# Editing a nanobody against a BetI-type repressor domain

The target is a BetI-type transcriptional repressor C-terminal domain-containing protein from an unclassified Rhodococcus.

Target sequence: MTGTAAQEAVPVNARLDLLFKIWRTEDGSERSPESVASDVSVALGRQVAAREISALREGTRTATRDMLEAIATVFPSSSSYLLDDSAAPSIHSQLSLIEEVLHGGITGMRLRTGDERMRIEHLTDLLGDLRRAREAGP

Starting nanobody: ELQLVESGGGLVQAGGSLTVSCAASGFTSNILIQGWSRQAPGKERELVAYIVFFGITVYEDTVKGRFTISRDNAKNTLYLQMNSLKPEDTAMYYCARLVFLDGLKTYWGQGTQVTVSG

This is the structural model for those sequences.
Amino acid sequence: MTGTAAQEAVPVNARLDLLFKIWRTEDGSERSPESVASDVSVALGRQVAAREISALREGTRTATRDMLEAIATVFPSSSSYLLDDSAAPSIHSQLSLIEEVLHGGITGMRLRTGDERMRIEHLTDLLGDLRRAREAGP
Amino acid sequence: ELQLVESGGGLVQAGGSLTVSCAASGFTSNILIQGWSRQAPGKERELVAYIVFFGITVYEDTVKGRFTISRDNAKNTLYLQMNSLKPEDTAMYYCARLVFLDGLKTYWGQGTQVTVSG
């Protein structure tokens, strides 16, 4: 019984895309490819162009392991998510739920229009669900 | 390994102010969400205030305008400034963190008691 509980594969570019959506800047916008490339260049010790980061995110360029390891320091603690294909689907599902909560499913509109109660209830449910899952595991 | 320790609770008169703190022992830089919940005797735990990674704060309706959540990332410490306290704010206050470290992990403190008299 391997197929019924199996998670769908998540390509590396989709994993990277979600990391941009999670680790936003203070104003709620995504980090620019230039900003990420600058940090990755420092981590690698060589120049990385913004277009290279964009291409990895779009899936038009395949990342080397060293590149993914550097990106994992820039989007912190992302090594298993970016490098371990078998772990990635579970992590992707968890981060997708977090991204939905962070943006309310409705971009800034719910945050501006008084939907804070619904967001609080969702975060309570999320924290409670994550705690229950941890207690039930391994 | 990571532990959260609340402090600063105590007895305060209605209308007073109090700040509770939550210090982490251990290292973490990957906090996605952190905040405060409270539980009054005989009631279910409720979220009070929390802050997400990029700075958005969310408050429960009955504390909005009176409570302020803040963080000091350099000290790995979370604060809740409580002003205009009411007897109904009496509760055990718990801090929590949702952390990304090869997956999502949730940490809770043991709580600090806030009692508002009068």

The site combines a hydrophobic helical surface, including target Leu95, Ile98, Leu102 and Leu127, with loops around target Trp23 and Ser77. Numbering runs sequentially along each chain, not by an antibody scheme, and residues belong to the binder unless identified as the target's. All structures and binding effects are predictions from modelled interfaces, not measurements.

## Design 1: F54L, V58Q, G103H, L104T

In CDR2, Phe54 rests against target Arg24, Gly28 and Leu102, and Val58 against target Ile120. In CDR3, Gly103 grazes target Gln94, while Leu104 contacts target Gln94, Ile98 and Leu130.

Predicted binding is weaker than for the start, and no reliable pose emerges. Shrinking three hydrophobic contacts or making them polar may be responsible.

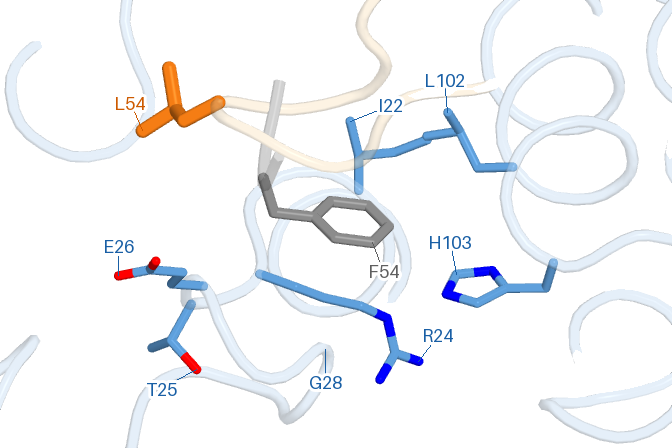
F54L on the earlier pose, with the old side chain gray, the new one orange, and target residues including Arg24 and Leu102 blue. Dashes in these pictures mark polar contacts in a single prediction; the discussion ignores those that don't recur across predictions.

## Design 2: N30F, I31L, F53L

CDR1's Asn30 lies against target Pro76. Ile31 brushes target Trp23, which CDR2's Phe53 contacts more fully.

Predicted affinity falls sharply. Without a dependable pose, the loss cannot be traced to any one contact.

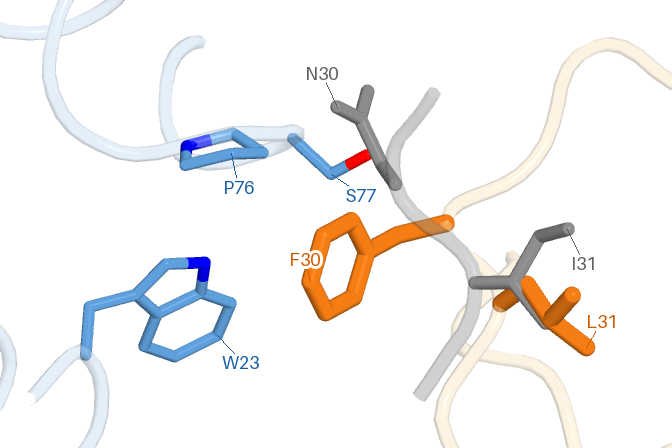
N30F and I31L beside target Trp23, Pro76 and Ser77.

## Design 3: L32R, F54W, I56L, D102G

Leu32 touches target Trp23, Phe54 lies between target Arg24 and Leu102, and Ile56 has no steady partner. Asp102 hydrogen-bonds to the backbone of target Ser80.

The set is predicted to be damaging, and its placement is uncertain. Adding charge at a hydrophobic contact and deleting a hydrogen-bonding side chain are both plausible costs.

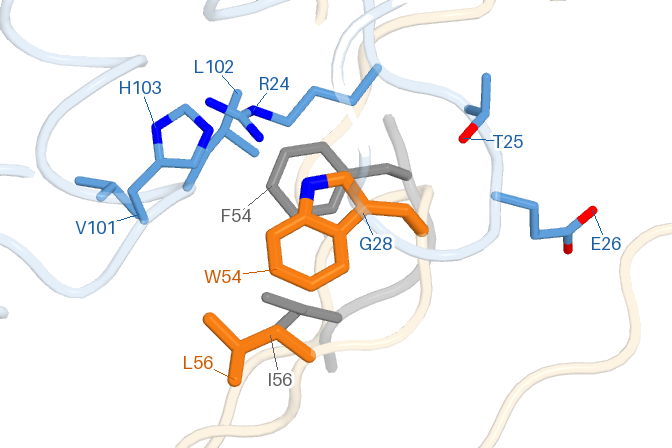
F54W and I56L near target Arg24, Leu102 and His103.

## Design 4: I31D, G103R

Both positions make only glancing contact, Ile31 with target Trp23 and Gly103 with target Ile91 and Gln94.

Predicted binding is much weaker. No convincing pose results, but the new charges may be poorly accommodated beside these largely nonpolar neighbours.

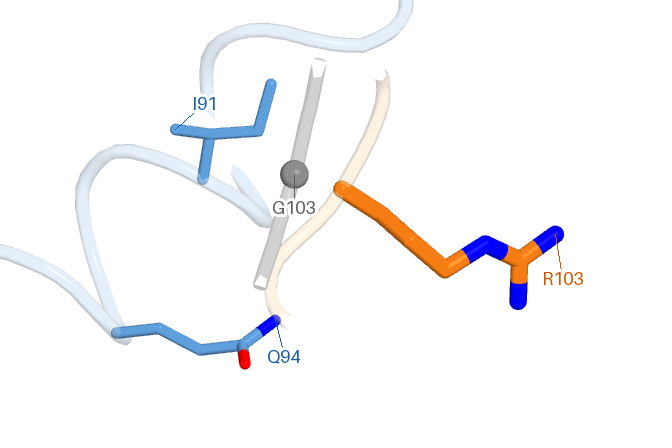
G103R beside target Ile91 and Gln94.

## Design 5: L32M, L98M, F100S, D102Y

Leu32 meets target Trp23, and Leu98 meets target Ile98, Leu127 and Leu130. Phe100 nestles among target Trp23, Ile91 and Leu95, while Asp102 bonds to target Ser80.

Predicted affinity decreases greatly, so the start remains the running best. The pose is unresolved. Serine probably cannot fill the space Phe100 leaves, though the other edits may contribute.

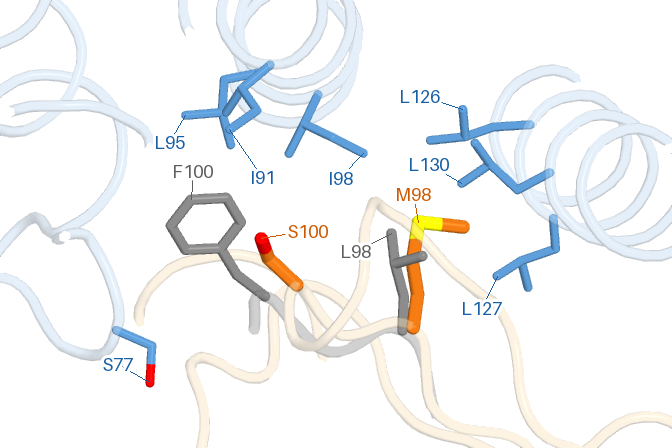
F100S and L98M on the earlier pose, with target Ile91, Leu95, Ile98 and Leu127.

## Design 6: F53R, V58N

In CDR2, Phe53 leans on target Trp23 and Val58 on target Ile120.

Predicted affinity rises, and this becomes the running best. Arg53 still contacts target Trp23 and adds a hydrogen bond to the backbone of target Arg24, while Asn58 has no steady partner. The pose shifts: Leu32 reaches target Ile98 and Tyr50 bonds to the backbone of target Ile106, although Asn30 leaves target Pro76 and Leu98 leaves target Leu130. Arginine's aliphatic stem and polar tip may suit a ring beside exposed backbone, but either edit could drive the gain.

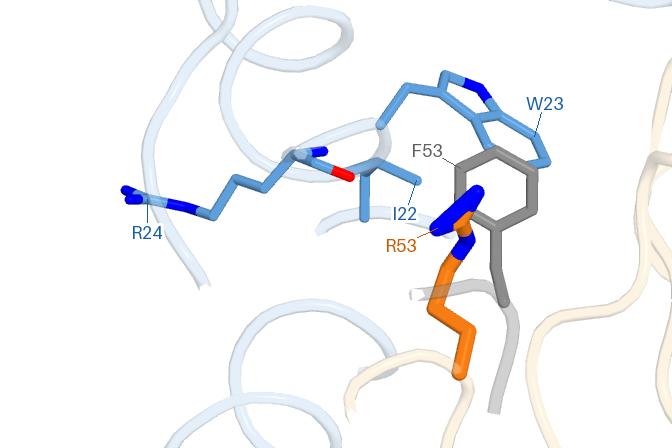
F53R with target Ile22, Trp23 and Arg24.

## Design 7: R53K, L98D, L104F, K105D

Arg53 engages target Trp23 and Arg24. Leu98 and Leu104 both touch target Ile98, and Lys105 has no lasting contact.

Predicted binding is far weaker than for design 6, with no trustworthy pose. A likely contributor is Asp98, since burying a carboxylate against hydrophobic helices is costly.

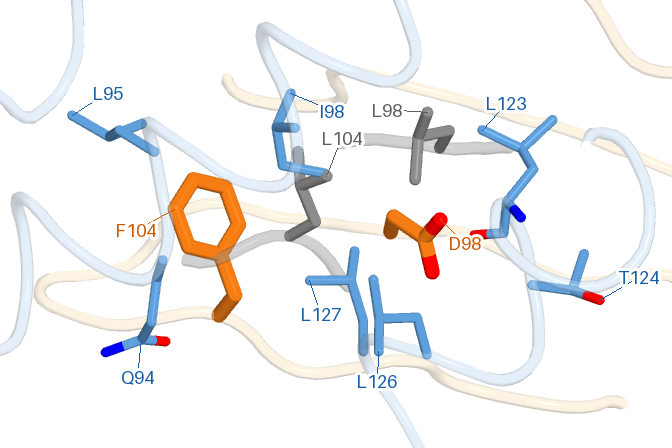
L104F and L98D near target Gln94, Ile98 and Leu127.

## Design 8: V52T, L104F

Val52 contacts target Leu102. Leu104 lies against target Gln94 and Ile98, and its backbone hydrogen-bonds to that glutamine.

Predicted affinity falls, leaving design 6 in place. Thr52 keeps its neighbour, while Phe104 adds target Leu95 but loses the hydrogen bond. The extra packing may not repay that loss or the added polarity at position 52.

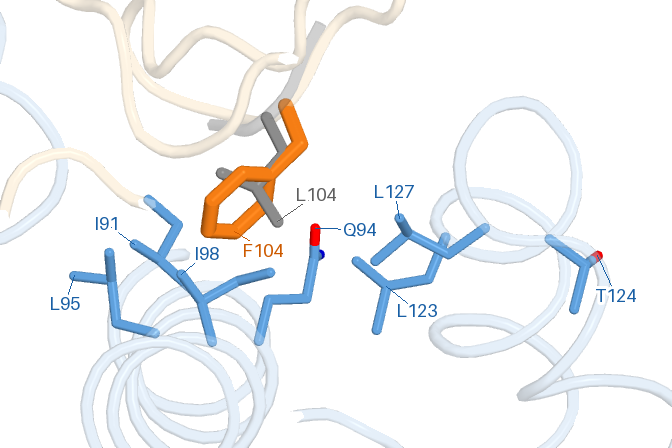
L104F against target Gln94, Leu95 and Ile98.

## Design 9: R53Y, D102P

Both residues hydrogen-bond to the target's backbone, Arg53 at target Arg24 and Asp102 at target Ser77, Ser79 and Ser80.

The pair is predicted to be damaging. Tyr53 keeps only the contact with target Trp23, and Pro102 merely skims the serines. Proline has neither a backbone NH nor a carboxylate, so lost hydrogen bonds are a reasonable explanation, despite a new one from Phe100's backbone to target Ser77.

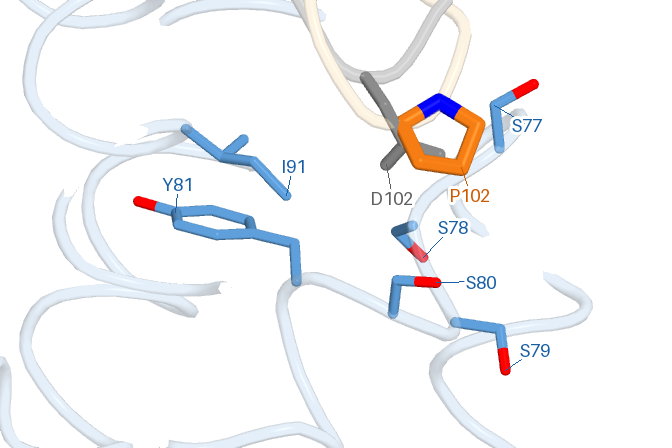
D102P beside target Ser77, Ser79 and Ser80.

## Design 10: S29E, V52T, F54G, L104F

Ser29 grazes target Trp23 and Pro76, and Val52 touches target Leu102. Phe54 contacts target Arg24, Leu102 and His103, and Leu104 meets target Gln94 and Ile98.

Predicted binding is stronger, and all four edits are carried forward. Gly54 lies lightly along the target's Thr25–Gly28 loop. In the shifted pose, Leu32, Ile33 and Ile56 gain target Leu102, Ile98 and His103, respectively, while Asp102 loses its bonds to target Ser77 and Ser79.

V52T and L104F alone lower predicted affinity in design 8, so the reversal depends on S29E, F54G or both. Glu29 remains peripheral, which suggests that removing the ring at 54 lets the binder settle better.

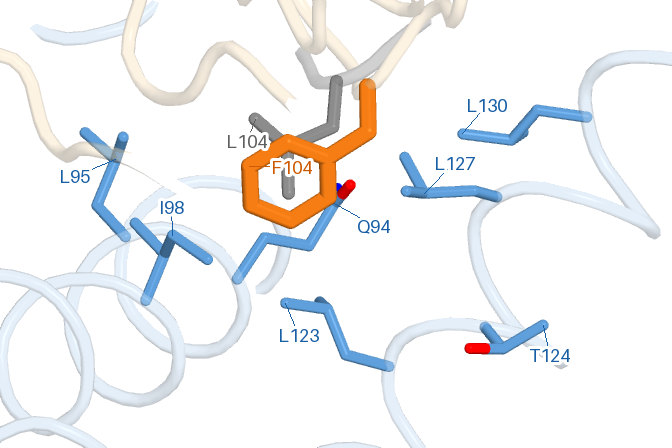
L104F with target Gln94, Ile98 and Leu130.

## Design 11: I33F, G54N, G55R, F100I

Ile33 touches target Ile98, Leu102 and Leu123, and both glycines skim target Glu26. Phe100 sits against target Trp23, Ile91 and Leu95.

Against design 10, predicted affinity decreases steeply. Arg55 forms a salt bridge with target Glu26, but Phe33 retains only target Leu123, Ile100 misses target Ile91, and Asn54 makes just glancing contacts. The lost hydrophobic fit probably outweighs the new charge pair.

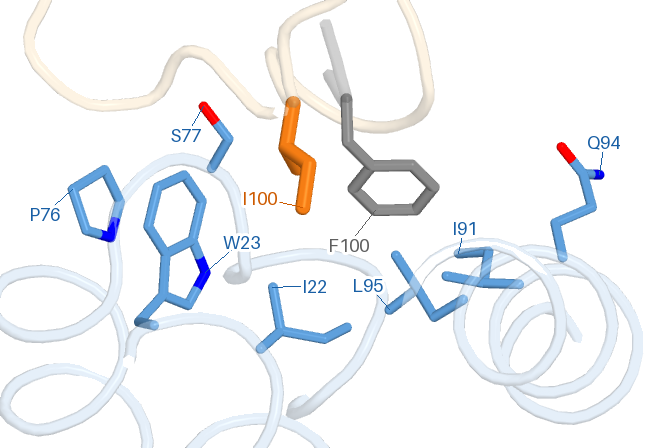
F100I among target Trp23, Ser77, Ile91 and Leu95.

## Design 12: R53I, L101F, G103S

Arg53 contacts target Trp23 and the backbone of target Arg24. Leu101 brushes target Ser77, and Gly103 brushes target Gln94.

These edits are predicted to be advantageous and give a new running best. Ile53 gives up the hydrogen bond but spans target Trp23 and Leu102. Gly54 gains a backbone-to-backbone bond with target Gly28, while Asp102 gains a bond to target Ser80 and contact with target Ile91. Better hydrophobic fit at 53 is a plausible cause, although Phe101 and Ser103, both still peripheral, could help by shaping CDR3.

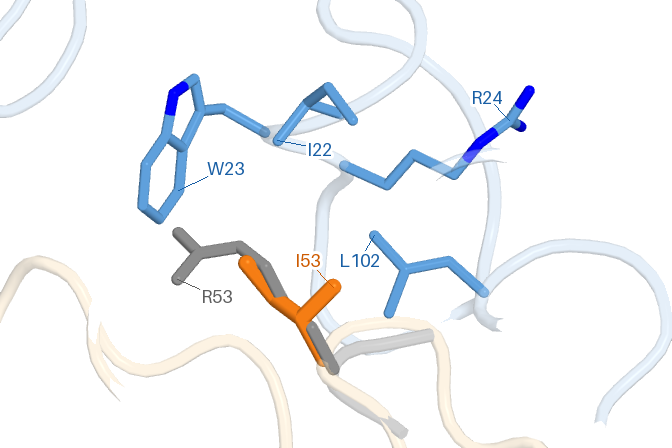
R53I with target Trp23, Arg24 and Leu102.

## Design 13: G54Q, Y59W, Y107M

Gly54 bonds to the backbone of target Gly28, whereas neither tyrosine consistently touches the target.

Predicted binding is much weaker than for design 12. Gln54 contacts target Arg24 but loses the backbone bond. Leu32 and Ile33 leave target Leu102, and Ile56 leaves target His103. Since Trp59 and Met107 also lack steady contacts, crowding at 54 is the likeliest cause, though indirect effects remain possible.

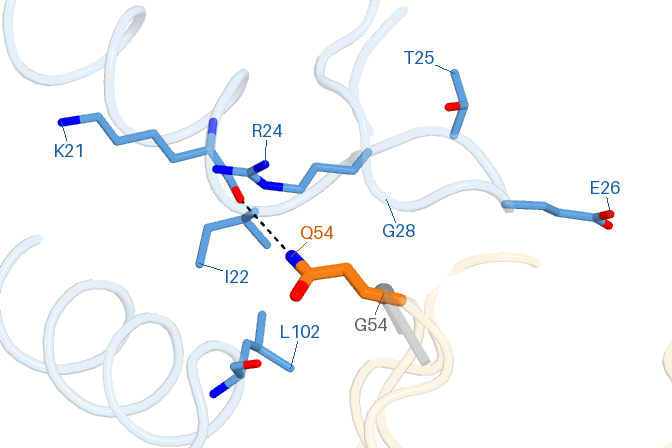
G54Q near target Arg24, Gly28 and Leu102.

## Design 14: I53K, I56G

Ile53 bridges target Trp23 and Leu102, and Ile56 rests on target His103.

The pair is predicted to be severely damaging. Lys53 keeps only target Trp23, and Gly56 loses contact. As the pose moves, Leu32 parts from target Ile98 and framework Arg71 loses its bond to target Glu26. The two isoleucines may together help seat CDR2.

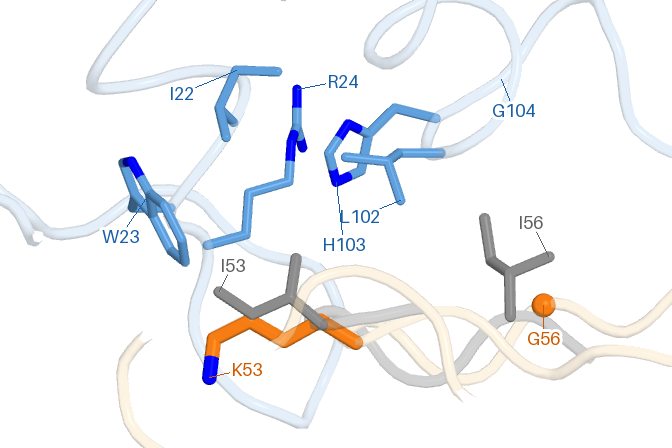
I53K and I56G with target Trp23, Leu102 and His103.

## Design 15: G54N, I56G, N58D, F104I

Gly54 bonds to target Gly28, Ile56 contacts target His103, and Asn58 grazes target Gly105 and Ile106. Phe104 covers target Gln94 and Ile98.

Predicted affinity falls a long way. Asn54 lacks the backbone bond, Gly56 and Asp58 have no steady partners, and Ile104 keeps only target Gln94. The shifted pose gives Asn30 and Leu47 new contacts, apparently too little to offset losses in both CDR2 and CDR3.

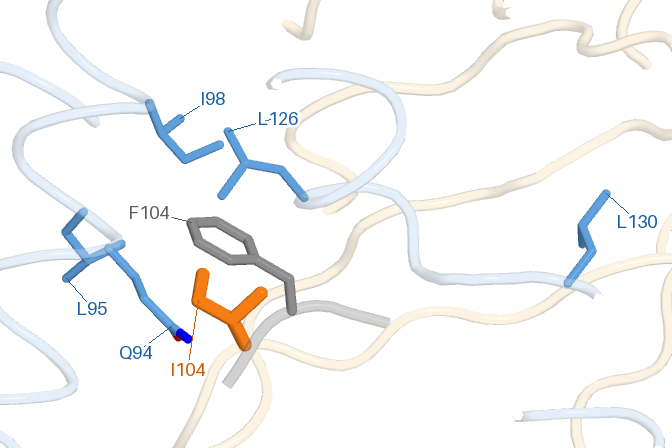
F104I beside target Gln94, Leu95 and Ile98.

## The final design and the target's preferences

Design 12 is the overall best, with far stronger predicted binding than the start. It carries S29E, V52T, F53I, F54G, V58N, L101F, G103S and L104F.

Final sequence: ELQLVESGGGLVQAGGSLTVSCAASGFTENILIQGWSRQAPGKERELVAYITIGGITNYEDTVKGRFTISRDNAKNTLYLQMNSLKPEDTAMYYCARLVFFDSFKTYWGQGTQVTVSG

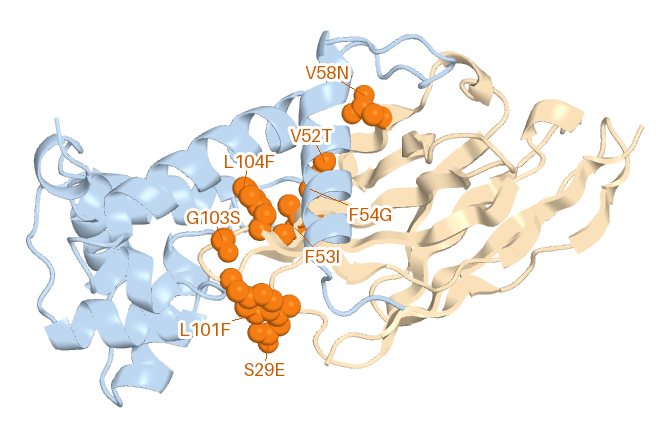
The final complex, with the target pale blue, the binder pale orange and side chains that differ from the start as orange spheres.

The predictions favor aliphatic side chains at binder positions 32, 33 and 53, gathered around target Leu102 and nearby Trp23, with Ile56 against target His103. In this arrangement they favor glycine at 54, whose backbone can approach target Gly28.

Along the helices, the favored design places Phe100 on target Ile91 and Leu95, Phe104 on target Ile98, Leu98 on target Leu126, and framework Leu47 and Trp108 on target Leu127. Hydrogen bonds border this packing, linking Asp102 to target Ser80, Tyr50 to target Ile106, and Arg71 and Asn73 to target Glu26.

Because the edits come in groups, single-position rules remain inferences. The predictions disfavor sets that put charge at 31, 32, 98 or 103, shrink Phe100 or Ile56, replace Asp102, or restore a side chain at 54. Overall, they favor preserving the hydrophobic fit over trading it for a new polar contact.